Changing a minibinder against a Clostridium pyrophosphohydrolase

The surface this binder covers is a stretch of strands and neighbouring loops, mixing aromatic, aliphatic and charged side chains. It belongs to pyrimidine (deoxy)nucleoside triphosphate pyrophosphohydrolase from Clostridium. All structures and binding effects here are inferred by computation, not observed.

Target sequence: MEEKDIVFKTNQSCFIYRVAAIIIKDNRLLMAKHEDYPCYYTVGGKVRINETSEEAVVREAYEETGIEFEIDRLSFIQERFFEIAGEHHHEIVFYFLMKENTNIDLHCRNFTDQGSKESLHWLPIESLNKTYIIPEFFKTKLLGSIVGIEHIVTKE

The starting binder has 66 residues and three helices: MDVKEIIRQALKYGVLTFDDYDESAERLLEIIRNMYKDEPDFTEEELEKMYEDVEELVKEVSKEMQ

Backbone model:
């Protein structure tokens, strides 16, 4: 059977269910950057039909890094609401803290399966406030210990 | 609202960062089509031209967002 991303569209609305991996080593956060985009963004992607969020985040992290990460815990659940040209966008994003992995190289940019235009970057967590990143809540929420699950609603 | 502002909003919210280029381009074109569906002078030919150049438009808008 064909695997389908969980996306629902109506005339003026779009709903997407996503996952993101929080990958930290030596107080640095791994984030993706596309050369044509102004921001850094998470390693992650859409959840598929009949796929758990844990399966999705491991799959997406492997696709983007080549590394099979283990999950430490679910840390954040974000509901995002924003509008683009009158179209309502509604996202649910599960953010998983991944266990530290000694196999990942901290000093090199890696190109993802998106070809040579996308690369992975290690960003110092203490400097995130000065960096254009999505999600913005990482700028404050990652400064301390990540314990439990926090529900975040972003309306923009 | 013009097309560059639509692209700017999409980049601001990270809409173009979770999928491949073809899906992102189709999502942008869908948003643009819906915004202009009632405009009598906006044609499918203009949309097809935008689709062919969408990557360059994204680059241009991204540079302007500094």
């Amino acid at each position: 059977m064909e695997e389908k991303d969980i996306v629902f569209k109506t005339n003026q609305s779009c709903f997407i269910y996503r996952v993101a991996a929080i990958i930290i080593k030596d107080n640095r956060l791994l984030m993706a950057k596309h050369e044509d985009y102004p921001c850094y963004y998470t390693v992650g992607g859409k959840v598929r039909i009949n796929e758990t969020s844990e399966e999705a985040v491991v799959r997406e992290a492997y696709e983007e890094t080549g590394i099979e990460f283990e999950i430490d815990r679910l840390s954040f659940i974000q509901e995002r609401f924003f509008e683009i040209a009158g179209e309502h966008h509604h996202e649910i994003v599960f953010y998983f803290l991944m266990k530290e992995n000694t196999n990942i190289d901290l000093h090199c940019r890696n190109f993802t399966d998106q070809g040579s235009k996308e690369s992975l970057h290690w960003l110092p967590i203490e400097s995130l406030n000065k960096t254009y990143i999505i999600p913005e809540f990482f700028k404050t929420k990652l400064l301390g210990s990540i314990v439990g699950i926090e529900h975040i609603v972003t309306k923009e | 609202m013009d097309v560059k502002e639509i692209i700017r909003q999409a980049l601001k919210y990270g809409v173009l960062t979770f999928d491949d280029y073809d899906e992102s381009a189709e999502r942008l074109l869908e948003i643009i089509r819906n915004m202009y569906k009632d405009e009598p002078d906006f044609t499918e030919e203009e949309l097809e031209k935008m689709y062919e150049d969408v990557e360059e438009l994204v680059k241009e808008v991204s540079k302007e967002m500094q």

Each trial alters the parent sequence, meaning the best design so far.

1. Binder S62, in helix 3, hydrogen-bonds to the backbone of target D36. How does S62Y affect binding? Unfavourably: predicted binding suffers. The variant finds no reliable placement on the target, so its contacts are uncertain, but a large ring may not fit beside this loop.

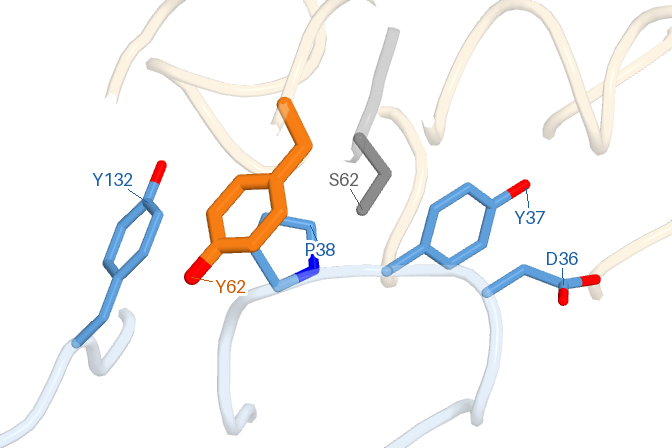
S62Y near target D36, Y37 and P38, with the old side chain gray, the new one orange and target residues blue. Dashes in these pictures mark polar contacts in a single prediction; some don't hold up in repeat predictions, and the text doesn't count them.

2. Binder M35, in helix 2, rests against target A85. Is M35Y an improvement? Yes, a predicted improvement, and it enters the parent sequence. Tyrosine still meets A85, while binder S62 and Q66 gain packing against target Y37 and P38, respectively. A rigid ring may cover the small alanine better than flexible methionine does.

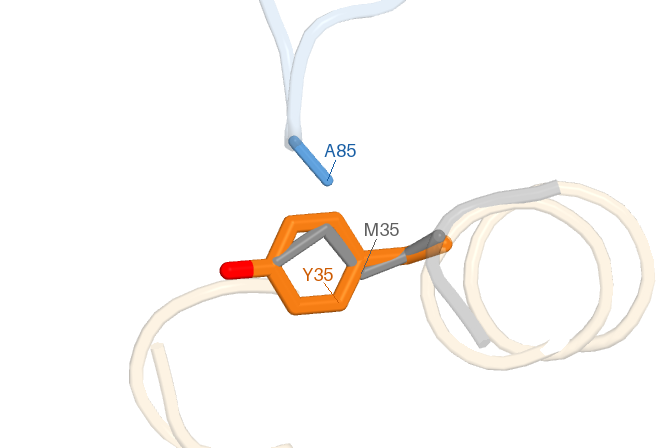
M35Y beside target A85.

3. Binder I31, also in helix 2, lies against target I84. Does I31F retain less affinity? No, it is computed to retain about the same, so isoleucine stays. The ring touches target I84, E87 and H89, but isoleucine apparently supplies enough nonpolar contact already.

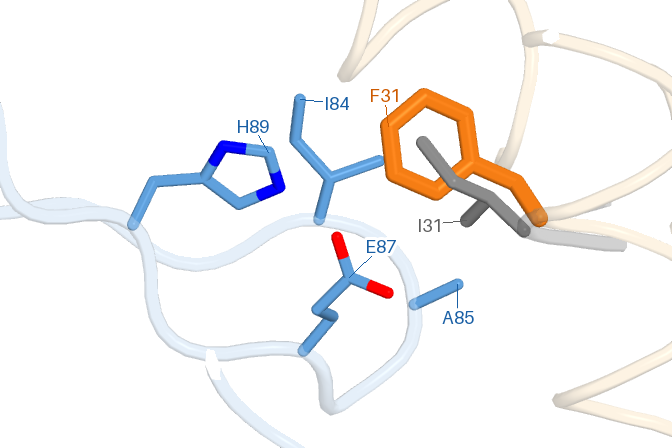
I31F among target I84, E87 and H89.

4. Binder Y21, in helix 2, grazes target Y37, while S62 packs against that tyrosine and bonds to the target's D36 backbone. Is Y21E+S62Q going to bind worse? Yes, worse by prediction, and the pair is dropped. E21 forms a salt bridge with target K117 but approaches the like charge of D36. Q62 contacts target D36 through P38 and bonds to the Y37 backbone, while binder L16 loses its bond to Y37, and M65 and Q66 leave P38. Repulsion or crowding could be responsible; neither change is tested alone.

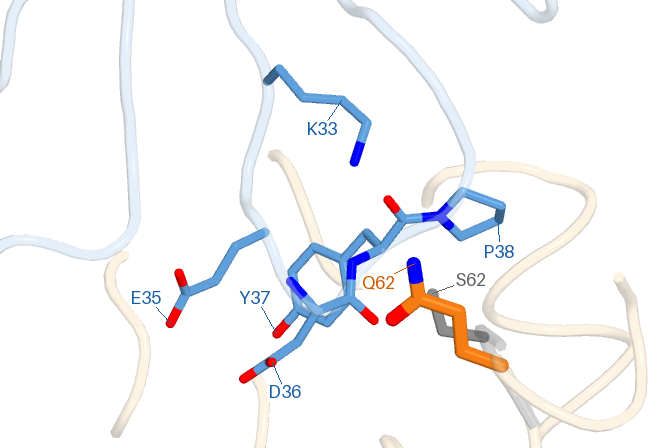
S62Q beside target D36, Y37 and P38.

5. Binder F18, in the loop after helix 1, leans on target R18. What is the likely effect of F18N? Likely no real change in binding, so phenylalanine remains. Asparagine keeps the contact and adds a hydrogen bond to the arginine, perhaps making up for the lost ring.

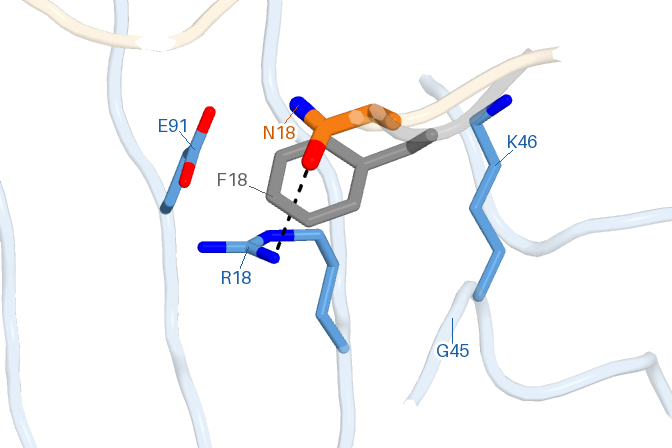
F18N near target R18 and K46.

6. Binder Y36, in helix 2, makes no lasting contact with the target. Would Y36L strengthen the grip? No, modelled binding stays roughly where it was, and the change is set aside. Leucine makes no lasting contact either, which probably explains the indifference.

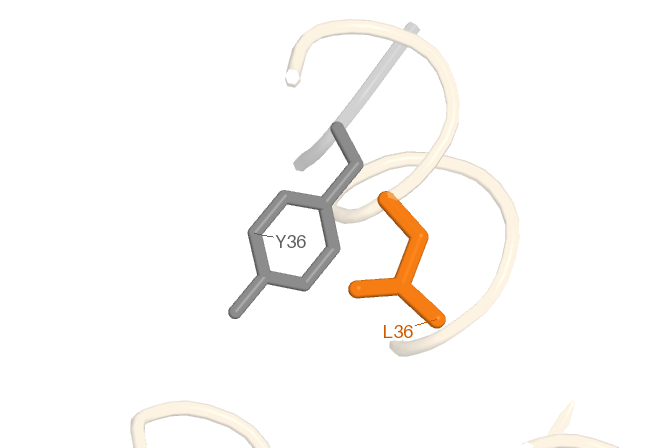
Y36L, with no target residue near enough to draw.

7. Binder Q9, in helix 1, touches target I84 and hydrogen-bonds to the backbone of A85. What does Q9D do to binding? The predicted effect is neutral, and glutamine stays. The shorter aspartate keeps the I84 contact but loses the bond, while binder Y13 also reaches I84. That bond seems dispensable or easily compensated.

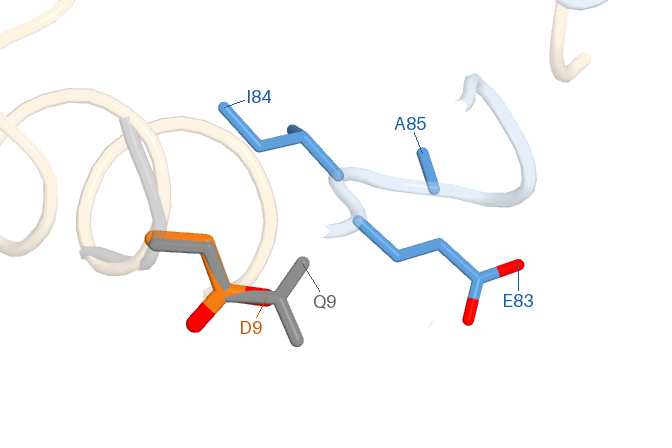
Q9D beside target I84 and A85.

8. Binder V15, in the loop after helix 1, packs against target F82 and I84; binder N34, in helix 2, just brushes target N11. Does V15N+N34D improve on the parent sequence? No, it is predicted to be on par, and is not kept. N15 retains target F82 and trades I84 for a hydrogen bond to H89, while D34 has no steady partner. Polar gains may offset lost packing, though the two changes could also mask each other.

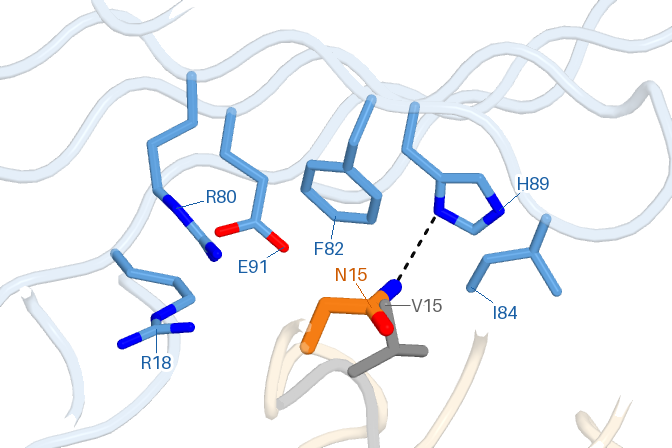
V15N among target F82, I84 and H89.

9. Binder F18 still lies on target R18. Does F18M hold less affinity? No, predicted affinity is about the same, and the parent sequence stands. Methionine touches target R18 and E91, while binder S62 slips off target Y37. Taken with the asparagine result, this suggests position 18 needs no aromatic ring.

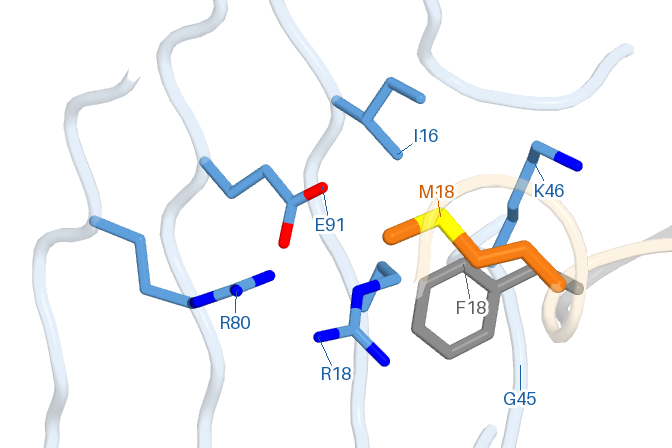
F18M near target R18 and E91.

10. Back at binder I31, which contacts target I84, will I31R bind worse? Yes, far worse in the prediction, and it is discarded. Arginine still touches I84 and even forms a salt bridge with target E87. Since phenylalanine is tolerated here, the likelier problem is the cost of placing a charge in a nonpolar contact, which the bridge may not repay.

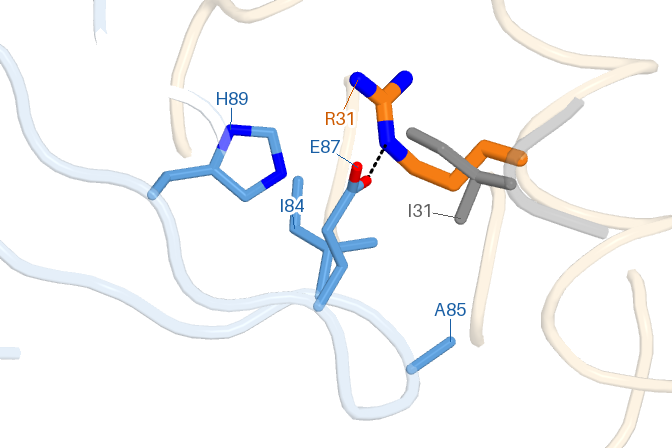
I31R beside target I84 and E87.

11. Binder V15 sits on target F82 and I84, and binder S62 engages target D36 and Y37. What should we expect from V15F+S62G? Likely a gain in binding, and both changes join the parent sequence. F15 packs against target I84 and H89, while G62 only skims D36. Binder A10 also gains contact with target I84, and binder K12 a backbone bond to target Y132. The ring may fill space better, or glycine may let helix 3 settle closer; the credit cannot be divided.

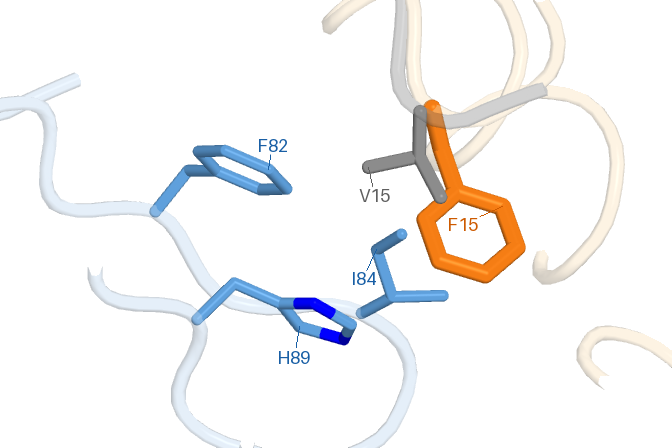
V15F among target F82, I84 and H89.

12. In helix 3, binder E55 forms a salt bridge with target K117, while binder K59 touches target D36 and sits near the like charge of K117. Would E55R+K59L tighten the grip? No, it weakens the modelled grip and is left behind. R55 has no steady contact, and L59 still touches D36. Losing the bridge, along with a positive charge beside D36, may outweigh any relief of repulsion, though neither change is isolated.

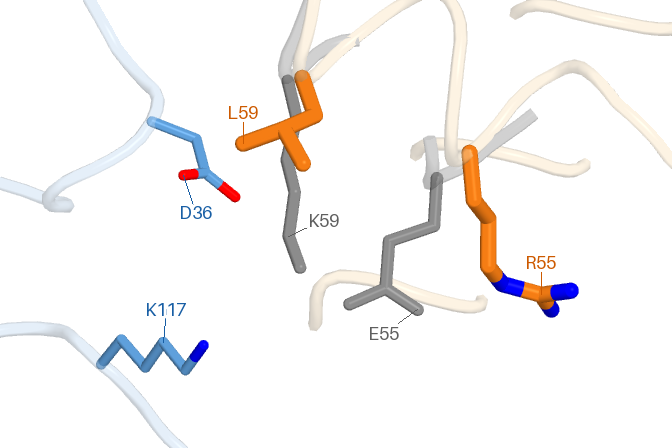
E55R+K59L near target D36 and K117.

13. Binder R27, in helix 2, pairs with target E87 but lies close to the positive target K9. How does R27L affect binding? Predicted binding is essentially unaltered, so arginine stays. Leucine only grazes target K9 and I16. An attraction and a repulsion disappear together, and plausibly cancel.

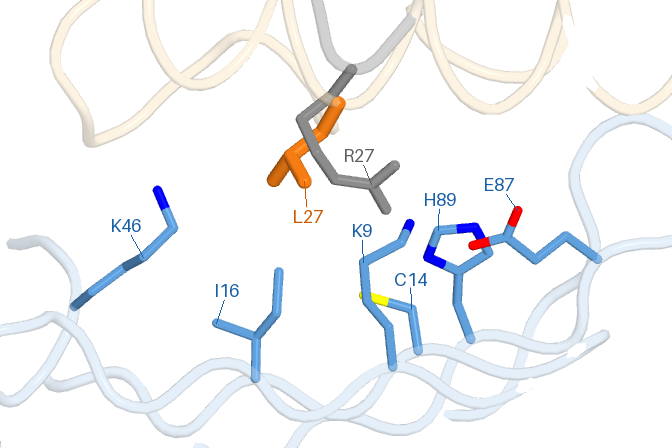
R27L near target K9, I16 and E87.

14. Binder Y13, in helix 1, packs against target F82 and E156 and bonds through its backbone to target R80. Is Y13K a step forward? No, it is computed to be on par, and tyrosine remains. Lysine loses E156 but keeps the backbone bond and, probably through its hydrocarbon stem, the F82 contact. Those may be what matters here.

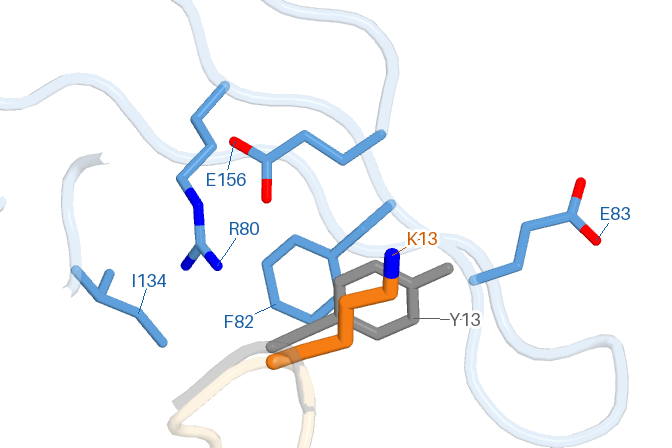
Y13K near target R80, F82 and E156.

15. Binder L16, in the loop after helix 1, rests on target Y37. Does L16F retain less affinity? No, it is predicted to hold more, and is carried forward. Phenylalanine keeps the same partner, although binder T17 and Q66 lose contacts with it and binder R27 loses its bridge to target E87. Ring against ring may be a good enough fit to outweigh those losses.

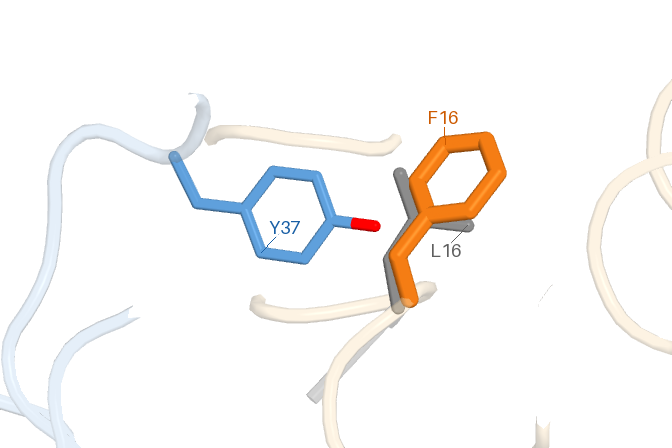
L16F beside target Y37.

16. Binder Y51, in helix 3, has no steady partner on the target. Is Y51R going to bind worse? No, better by prediction, so it becomes part of the parent sequence. Arginine has no steady partner either, though binder Q66 regains its bond to the backbone of target Y37. The local contacts do not explain this gain.

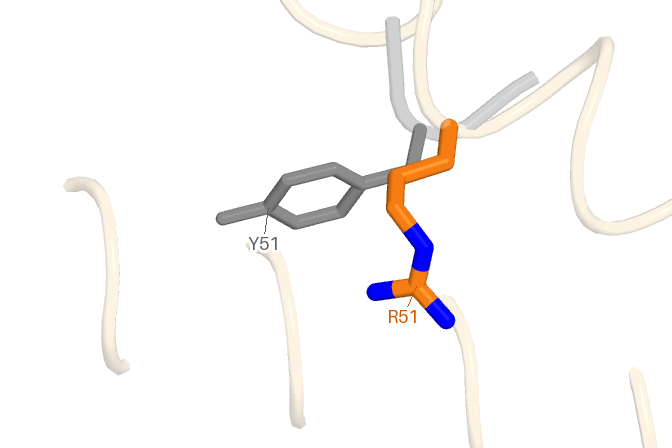
Y51R, with no target residue within drawing range.

17. Binder K12, in helix 1, bonds through its backbone to target Y132. What is K12H likely to do? Likely little to binding, and lysine is retained. Histidine preserves that bond and adds a second to Y132. An exposed hydrogen bond competes with water, which may be why it earns so little.

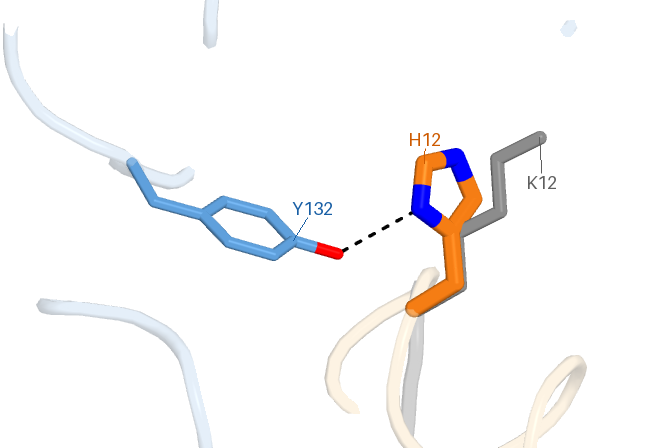
K12H beside target Y132.

18. Binder M1, ahead of helix 1, touches target A85. Would M1F strengthen the hold? No, the predicted hold weakens, and methionine stays. Phenylalanine still meets A85, and binder F18 even gains contact with target T42 and G45, so the contacts offer no clear reason for the loss.

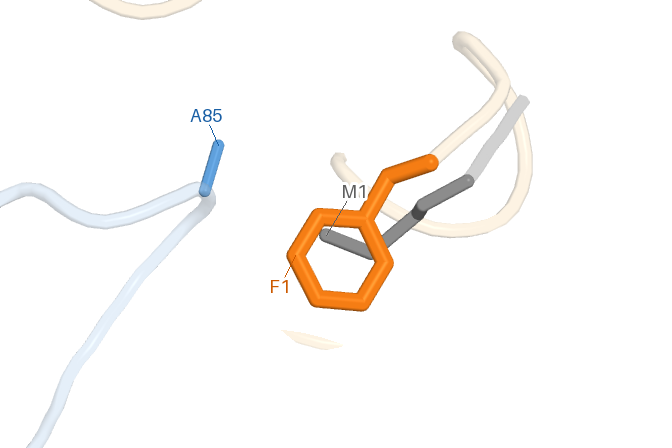
M1F beside target A85.

19. Binder G62, in helix 3, lightly touches target D36. What effect does G62K have? A strongly unfavourable one: predicted binding suffers greatly, and glycine stays. Lysine packs against target D36, Y37 and P38 and bonds to the E35 backbone, but nears the like charge of K33. Binder Q66 loses its hydrogen bonds to target K33, E35 and Y37. As may be true of tyrosine and glutamine here, a larger side chain seems to crowd the loop, this time with repulsion added.

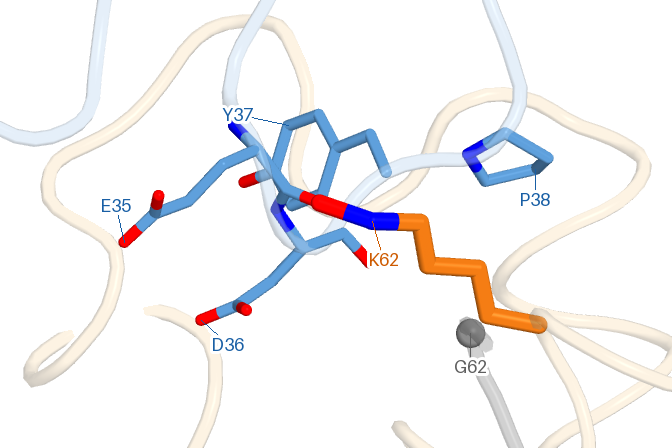
G62K beside target E35, D36, Y37 and P38.

The best design overall comes from trial 16 and carries V15F+L16F+M35Y+Y51R+S62G. It is predicted to bind far better than the start, with a confidently modelled interface.

Final sequence: MDVKEIIRQALKYGFFTFDDYDESAERLLEIIRNYYKDEPDFTEEELEKMREDVEELVKEVGKEMQ

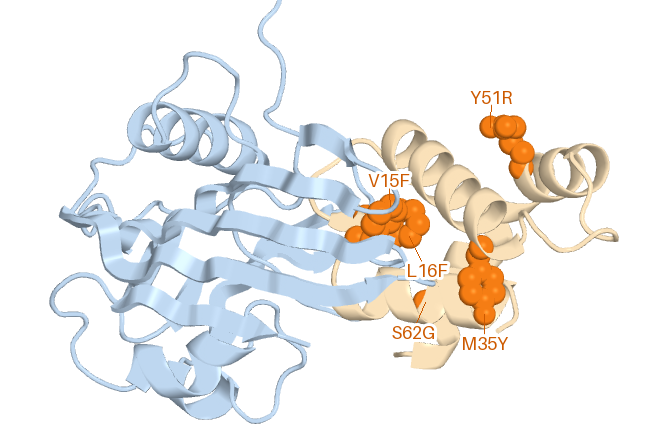
The final complex, with the target pale blue, the binder pale orange and side chains that differ from the start as orange spheres.

What does this target want from a binder? The predictions favor nonpolar cover on two patches. Around target I84, A85 and H89, they favor tyrosine at binder 35, isoleucine or phenylalanine at 31, and phenylalanine at 15, though the last is tested only alongside glycine at 62. At target Y37 and P38, they favor phenylalanine at binder 16, supported by L11, T17 and M65, with a very small residue at 62 and room for Q66 to hydrogen-bond to the loop.

Backbone bonds from binder 12 and 13 to target Y132 and R80 survive the side-chain swaps tried, and binder 9, 18, 27 and 36 also tolerate their replacements. Arginine is favored at binder 51 for reasons that remain unclear. The predictions argue against larger side chains at binder 62, arginine at 31, phenylalanine at 1, and the pair E55R+K59L. An extra salt bridge or hydrogen bond does not by itself promise better predicted binding.